# Fitting a minibinder to a charged sheet and its neighboring helix

The site on this Streptomyces DUF3558 domain-containing protein posed a problem of mixed chemistry. Its strands displayed arginines close to acidic side chains, so a charge that suited one neighbor could repel the next. Nearby, small polar residues lay among leucines, a methionine and a tryptophan. A binder had to cover the greasy parts without leaving the polar ones short of partners.

The target sequence: MGSATRTWSVRCAAAAAAALLVGCGSSGGGGGSGSDGEATALDKAQVAALLPDKAAMPGWKRRENASTSPMNALAKRTLCPVKGNAGCENSSYMGSVSFEREDRDAAVRFWLVAYKDEKAADAAYEVLWKHTARTNGREKADLGTLGDERDARSGPEGYGGAHSLTGQLRVGTTVLWAATDAPSEDTFDKDLAKDLAALFAERSQQAQNGEKPSAKLGS

The starting design, a helical minibinder of 89 residues: SFEELVKALAKLLGIDEKKLKKAAKKAAKAVEKYLKEKGIKNNKDLEKAFKKEFFKHLPDLSKEEKYHLGIFFRINGISKEIYEYLKSQ

A model of the two together, with the target as the first chain:
Amino acid sequence: MGSATRTWSVRCAAAAAAALLVGCGSSGGGGGSGSDGEATALDKAQVAALLPDKAAMPGWKRRENASTSPMNALAKRTLCPVKGNAGCENSSYMGSVSFEREDRDAAVRFWLVAYKDEKAADAAYEVLWKHTARTNGREKADLGTLGDERDARSGPEGYGGAHSLTGQLRVGTTVLWAATDAPSEDTFDKDLAKDLAALFAERSQQAQNGEKPSAKLGS
Amino acid sequence: SFEELVKALAKLLGIDEKKLKKAAKKAAKAVEKYLKEKGIKNNKDLEKAFKKEFFKHLPDLSKEEKYHLGIFFRINGISKEIYEYLKSQ
Repeated sequence: MGSATRTWSVRCAAAAAAALLVGCGSSGGGGGSGSDGEATALDKAQVAALLPDKAAMPGWKRRENASTSPMNALAKRTLCPVKGNAGCENSSYMGSVSFEREDRDAAVRFWLVAYKDEKAADAAYEVLWKHTARTNGREKADLGTLGDERDARSGPEGYGGAHSLTGQLRVGTTVLWAATDAPSEDTFDKDLAKDLAALFAERSQQAQNGEKPSAKLGS
Repeated sequence: SFEELVKALAKLLGIDEKKLKKAAKKAAKAVEKYLKEKGIKNNKDLEKAFKKEFFKHLPDLSKEEKYHLGIFFRINGISKEIYEYLKSQ
């Protein structure tokens, strides 16, 4: 039984409701927009800022330090290891960070690619998902309505019956990944994994809106 | 698979596949000993141990190459591939 804070998401329904209101034209422009800002290309500092930091991850320890780099040839081979580095066209920066919960009962890896525009990120998404989804024995998992695009797989992973959920999301000009794992299926918390993906998505949305990312786990 | 992962690593680093495969197998075998001693509690410990042993066999890697190799390992679940490889022997 997990903690009570992991069982729900207050923010997941908005996108679906907006789709139902397509024909309404009701009280003006409120219904169709989750944000007034356009998706914007993020610079290196904004990519660094959207990576979850220690303040965003109360009760977790940094496993690997946050880092960002330009999408040079080596980075493209790393993140887009398919023919012609498909999925890395018009990419600008990459970023990564990872954390482990204090009792070592959960760990998360965050990484992202920032693109020059939303069209580039959108075009890359399916290509990147094909690579991400290629894991044996994993089941499709549900991320609700997070991000502009979303996909996940969960299931057994490696040593000792470890269990994981890897989510891929697009938020504006970014493609994001959150991969959460635990030592066993019994310790794996699917709701926590969804909250971590939601955290990353929310921080990217804040950056897309021109805000300093401030979302944190459990807030 | 482990073999597919090693092939992808060779392409990533621009290193001869045969040389890299030898280094990777030596590192996996070293990690097998650590697994038998039950010093590994999760996949991240397994990844860390493999990376440590792997770098011993490839000392010429640049700082940038080591950084990207670390990301590659993280993204592609090296611990799962190593564990499955070792179990298949």

All structures and binding outcomes here were predicted by a model, not measured. Each round applied one or more swaps to the current lead, meaning the best design up to that point. Swaps were always made in the binder, and target residues are identified as such.

## Facing the target's helix

Round 1 combined L12→F, L35→S, K51→V and F72→A, and the variant underperformed in silico. In the starting design, binder L12 lay against target L74, R77 and T78, while binder F72 only grazed that threonine. Binder L35 met target Y159, and binder K51 formed a salt bridge with target E64. The variant could not be placed reliably, leaving no way to tell which loss mattered.

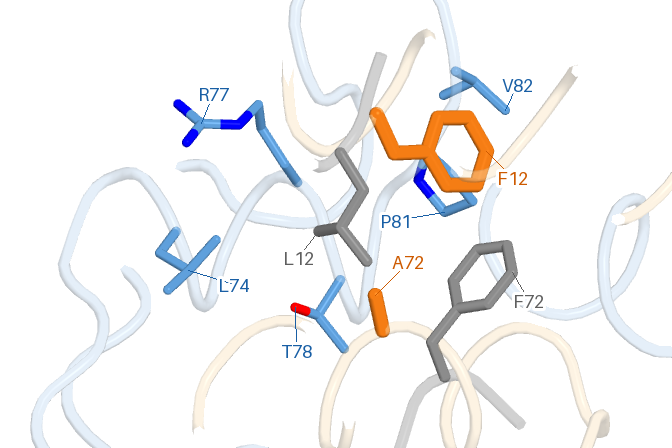
L12→F and F72→A overlaid on the earlier pose near target L74, R77 and T78, with old side chains gray, new ones orange and target residues blue. Throughout, dashed lines are the polar contacts of just the one model drawn; the discussion ignores those that don't recur across predictions.

Round 2 tried I71→S in the binder's fourth helix, which the calculation disfavored. The isoleucine had rested on target T78 and M94, and with serine no dependable binding arrangement emerged. A small hydroxyl side chain was probably a poor replacement for that nonpolar cover.

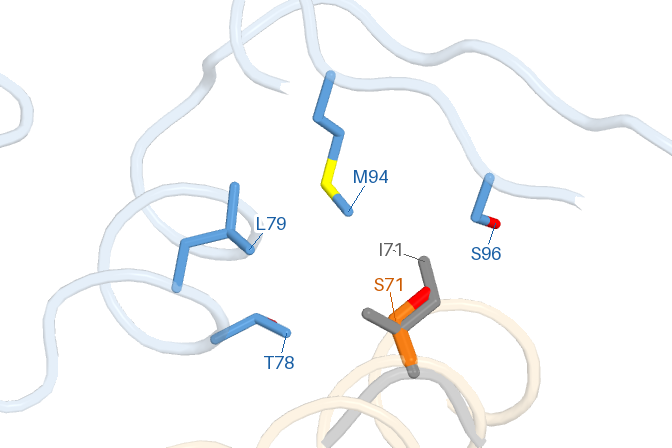
I71→S beside target T78, L79, M94 and S96.

In round 3, Y67→N on the same helix left predicted binding about level. Tyrosine had both leaned on target S67 and hydrogen-bonded to it. Asparagine kept only the bond, while binder H68 gained contact with target T78. This suggested that a polar group could stand in for the ring, though the swap was not kept.

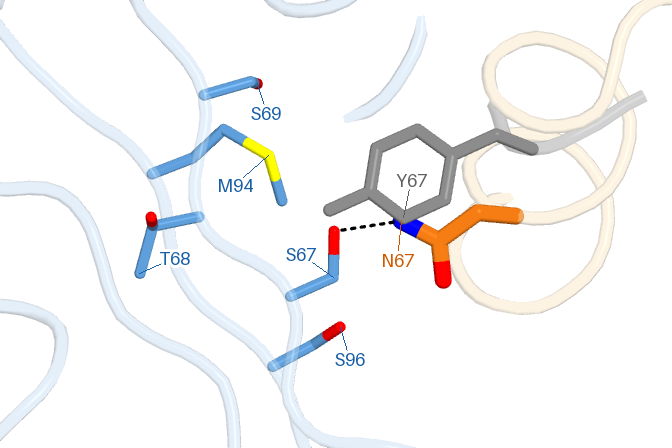
Y67→N near target S67, T68 and S69.

Round 4 brought K7→E, K11→D, L12→M and L35→K, with no appreciable change in silico. On the binder's first helix, position 7 had no steady partner and position 11 merely brushed target R77, whichever charge they carried. Binder M12 kept the contact with target L74 and the backbone hydrogen bond to target R77, but lost leucine's other packing. Binder K35 still lay on target Y159, plausibly using its hydrocarbon stem. The starting design remained the current lead.

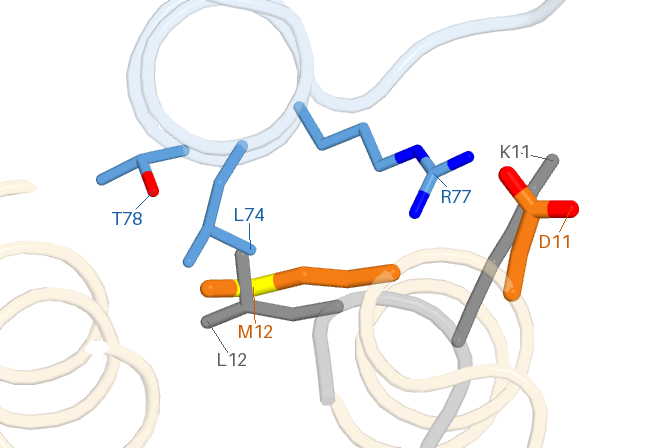
L12→M and K11→D alongside target L74, R77 and T78.

Round 5 made L12→E, N42→Y, D45→Y and L46→F, a set predicted to diminish binding sharply. Binder N42 and L46 had made only glancing contacts, but binder D45 had formed salt bridges with target R63 and R104, which tyrosine could not replace. The glutamate also put a charge where leucine had met target L74. Either change might have hurt, but there was no trustworthy complex to inspect.

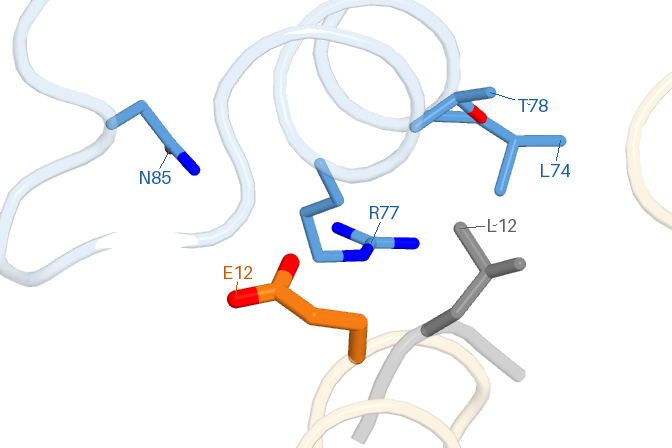
L12→E overlaid on the earlier pose, with target L74, R77 and T78.

Round 6 tested L12→W alone, and the calculation was essentially indifferent. Tryptophan still touched target L74 and R77, kept the backbone bond to the latter, and hydrogen-bonded to target T78. The binder shifted, however, and its R74 lost a backbone bond to target R109. The larger ring seemed to be accommodated without net benefit and was not carried forward.

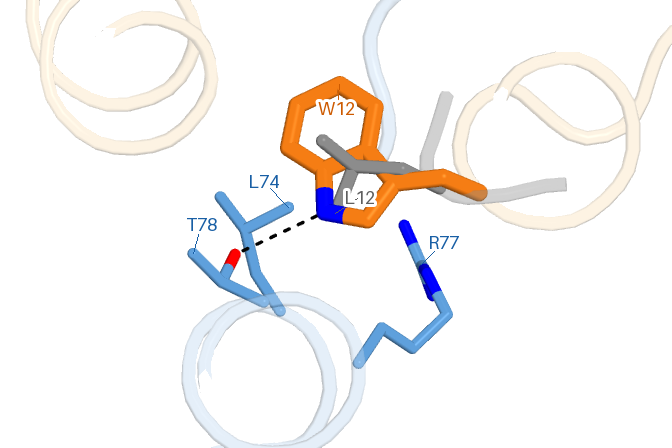
L12→W next to target L74, R77 and T78.

## Between the helix and the sheet

Round 7 introduced H68→W in the fourth helix, and it outperformed the starting design in silico by a wide margin. Histidine had reached target L74 and A75. Tryptophan kept both and extended to target S69, T78 and M94, spanning helix and strands. Binder Y67 also gained a hydrogen bond to target S69, although binder I71 lost touch with target M94. The broad indole ring probably filled space that histidine had left open. This variant became the current lead.

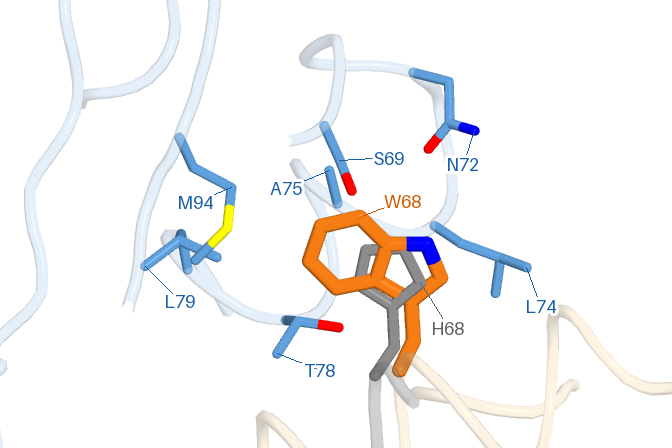
H68→W among target S69, L74, A75, T78 and M94.

Round 8 made N76→A, farther along that helix, and was strongly disfavored by the calculation. Asparagine had only skimmed target R109, R134 and E157. The alanine variant actually gained a backbone hydrogen bond to target R134, along with contact between binder I75 and target L79. These contacts did not explain the decline.

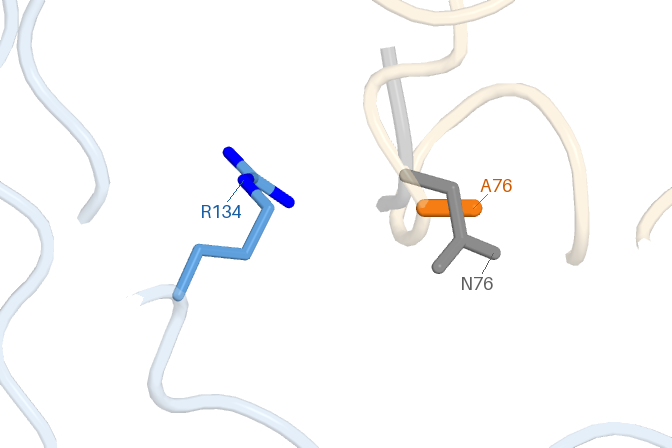
N76→A with target R134.

In round 9, L12→Y, K44→L, Y67→M and F72→H together underperformed heavily in silico. Binder L44 still lay against target R63 and A107 but lacked lysine's salt bridge to target D181. Binder M67 touched target S67 without tyrosine's hydrogen bonds to target S67 and S69. Meanwhile, binder Y12 moved its packing to target P81, and binder H72 settled on target T78. The lost polar pairings were a plausible cause, though no swap was isolated.

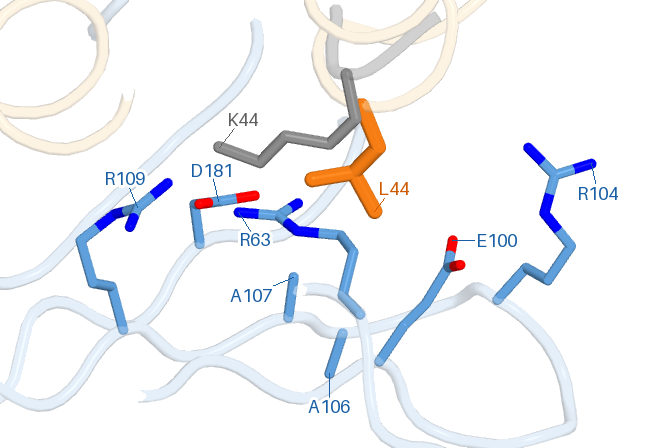
K44→L near target R63, A107, R109 and D181.

Round 10 combined K44→E, Y67→E, W68→F and K80→D, and predicted binding fell steeply. New salt bridges joined binder E44 to target R63 and binder D80 to target R134. Against that, the bridge to target D181 disappeared, binder E67 hardly reached target S67, and the smaller ring of binder F68 missed target T78. Pairing acids with arginines apparently could not make up for what was removed.

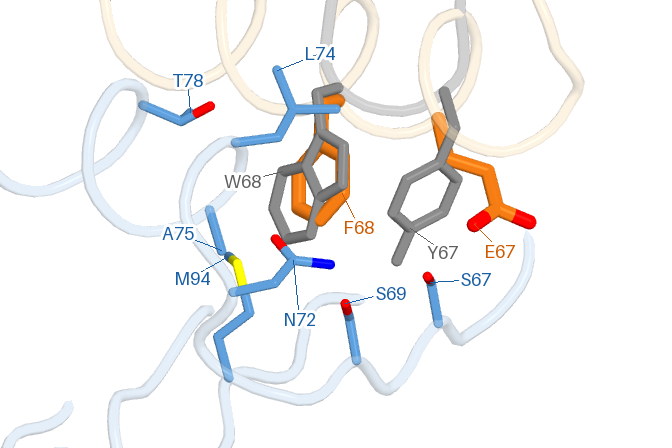
W68→F and Y67→E beside target S67, S69, L74, T78 and M94.

Round 11 tried N43→Q, R74→L, I75→M and K80→G, which the calculation disfavored by a large margin. Binder R74 had made a salt bridge with target E64 and hydrogen bonds with target S96. Leucine covered the same area but could supply neither interaction. Binder Q43 stayed on target Y159, binder M75 reached target L79 as well as W111, and binder G80 largely let go of target G158. Losing the arginine's polar tip may have been costly, but the blame could not be apportioned.

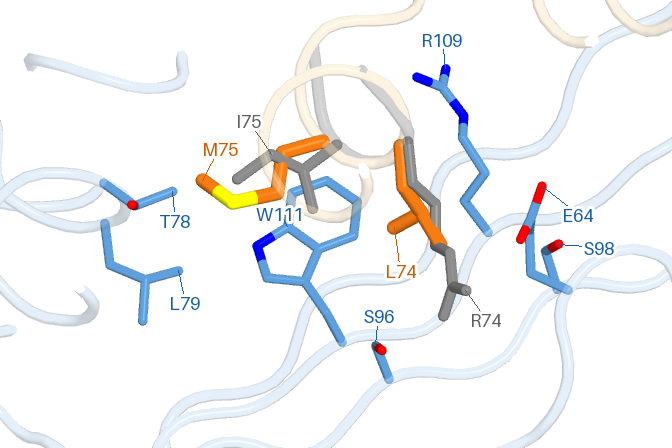
R74→L and I75→M facing target E64, L79, S96, R109 and W111.

## The target's aromatic residues and charged patch

Round 12 made L35→I in the second helix, and it underperformed the current lead in silico. Neither side chain held a lasting contact with the target in this background. Binder R74 lost its packing against target S96, but that offered no clear explanation for the effect of so conservative a swap.

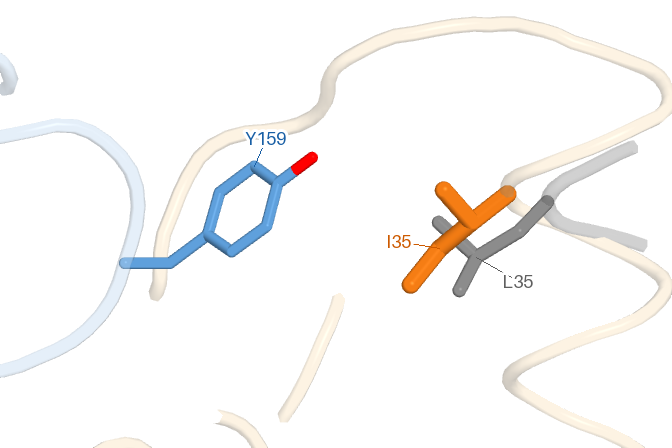
L35→I and target Y159.

Round 13 tested I75→S, which was predicted to diminish binding greatly. Isoleucine had sat against the ring of target W111, and the serine variant found no convincing placement. As at binder position 71, the likely trouble was putting a small polar group opposite a hydrophobic surface.

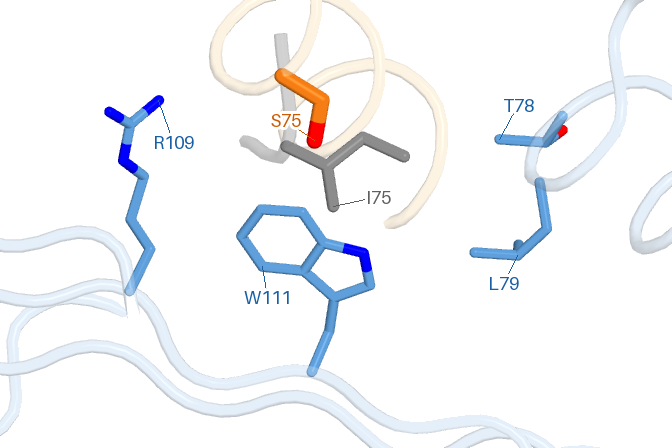
I75→S overlaid on the earlier pose, near target L79 and W111.

Round 14 brought L12→I, L35→I, K44→R and Y83→W, and the calculation favored the combination. In the third helix, binder R44 kept the bridge to target D181, added one to target E100, and hydrogen-bonded to the backbone of target R104. Binder W83 stayed on target Y159, now joined by binder I35, I40 and L46. Binder I12 retained the backbone bond to target R77 and contact with target T78. All four swaps entered the current lead, including L35→I, which had been disfavored alone and was not necessarily helping here.

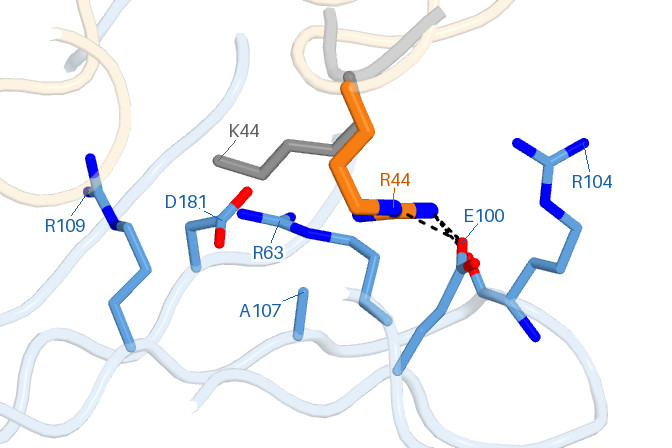
K44→R among target R63, E100, R104 and D181.

Round 15 reversed one of them with R44→K, and the reversal underperformed in silico. Lysine held on to target D181 but lost the links to target E100 and R104. Gains elsewhere, including a bridge from binder D45 to target R63, did not compensate. This isolated a contribution from arginine, whose broad, flat tip could probably engage more of the polar patch. Binder R44 stayed.

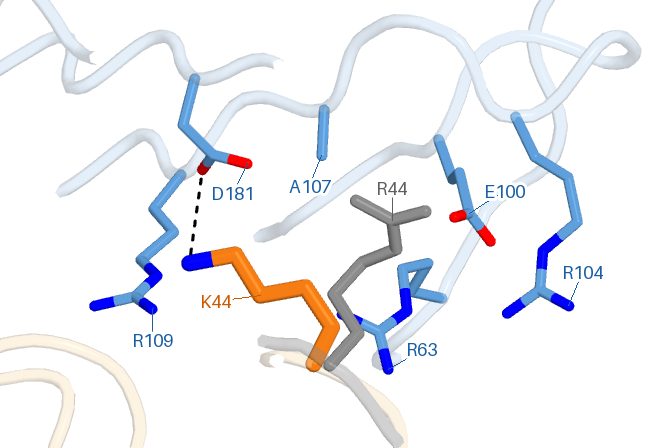
R44→K with target R63, E100, R109 and D181.

## Along the binder's fourth helix

Round 16 tried Y67→W, which was disfavored by the calculation. Tryptophan lay against target S67 and S69 but made neither of tyrosine's hydrogen bonds to them. Taken with the neutral asparagine swap in round 3, this suggested that a well-placed polar group mattered more here than aromatic area.

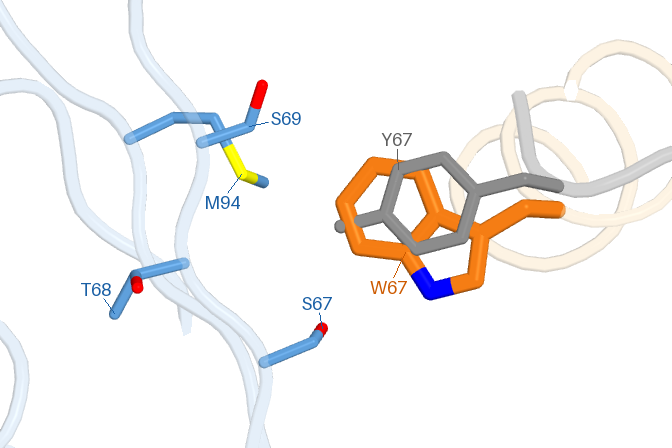
Y67→W alongside target S67, T68 and S69.

Round 17 made I75→V, a swap predicted to boost binding. Valine touched target L79 and W111 just as isoleucine had, despite being one carbon smaller. Elsewhere, binder N42 gained a hydrogen bond to target E100, while binder R44 moved its packing from target E100 to R109. The shorter side chain may have let the helix sit more comfortably, although the local contacts did not show why. Valine joined the current lead.

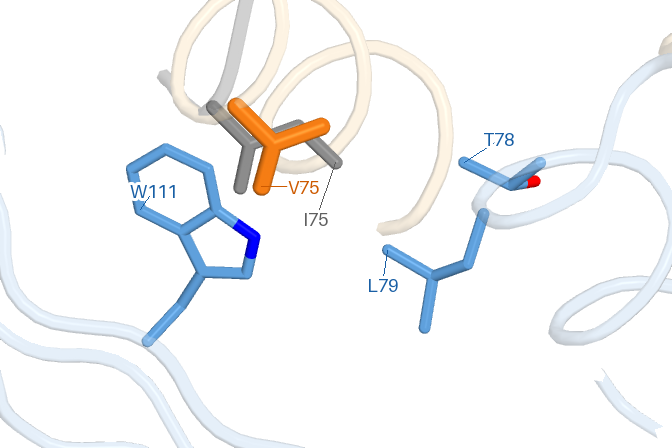
I75→V beside target T78, L79 and W111.

Round 18 combined R44→K, D45→E, Y67→H and W68→E, and the variant underperformed severely in silico. It could not be positioned with any certainty. Glutamate replaced the ring that had covered target L74, A75 and M94, a likely liability because burying a charge is expensive. However, the set also repeated a disfavored lysine swap and altered the partners of target R63, R104, S67 and S69, so no single cause was established. The current lead was retained.

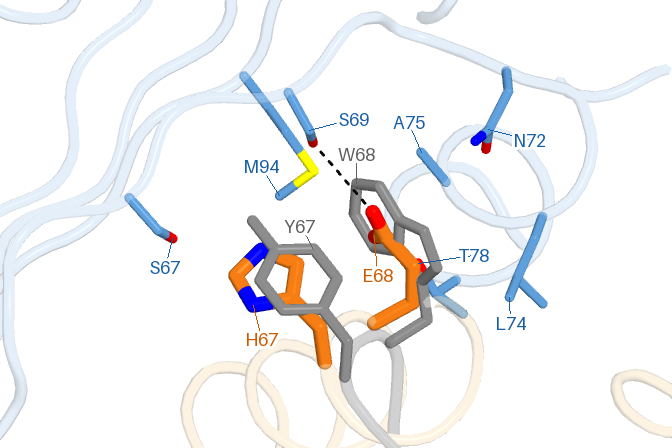
W68→E and Y67→H overlaid on the earlier pose, with target S67, S69, L74 and M94.

## The interface as a whole

The best design overall came from round 17. It carried L12→I, L35→I, K44→R, H68→W, I75→V and Y83→W, and it far outperformed the starting design in silico, with a confidently modelled interface.

Its sequence: SFEELVKALAKILGIDEKKLKKAAKKAAKAVEKYIKEKGIKNNRDLEKAFKKEFFKHLPDLSKEEKYWLGIFFRVNGISKEIWEYLKSQ

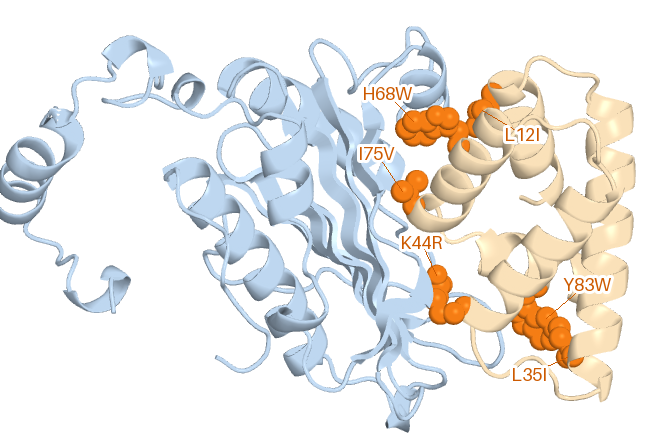
The final complex, with the target pale blue, the binder pale orange and side chains that differ from the start shown as orange spheres.

The predictions favored a binder anchored by its fourth helix, with nonpolar side chains sized to their sites. Tryptophan at position 68 bridged the target's helix and sheet, isoleucine was preferred to serine at 71, and a compact valine at 75 suited target L79 and W111. Beside these, the calculation favored a hydrogen-bonding residue at binder position 67 and, for reasons the contacts left unclear, asparagine over alanine at 76.

At the charged patch, arginine was favored over lysine at binder position 44, opposite target D181. The best design also paired binder D45 with target R63 and R104, paired binder K51 and R74 with target E64, and gathered hydrophobic side chains around target Y159. Support for those features came from modelled contacts and grouped swaps, so it was less direct. Binder position 12 was more forgiving, keeping its backbone bond to target R77 with several different side chains.

The predictions argued against serine at the hydrophobic positions 71 and 75, and against extra bulk that sacrificed hydrogen bonds at 67. More tentatively, they discouraged shrinking or charging the side chain at 68 and trading established salt bridges for nonpolar contact.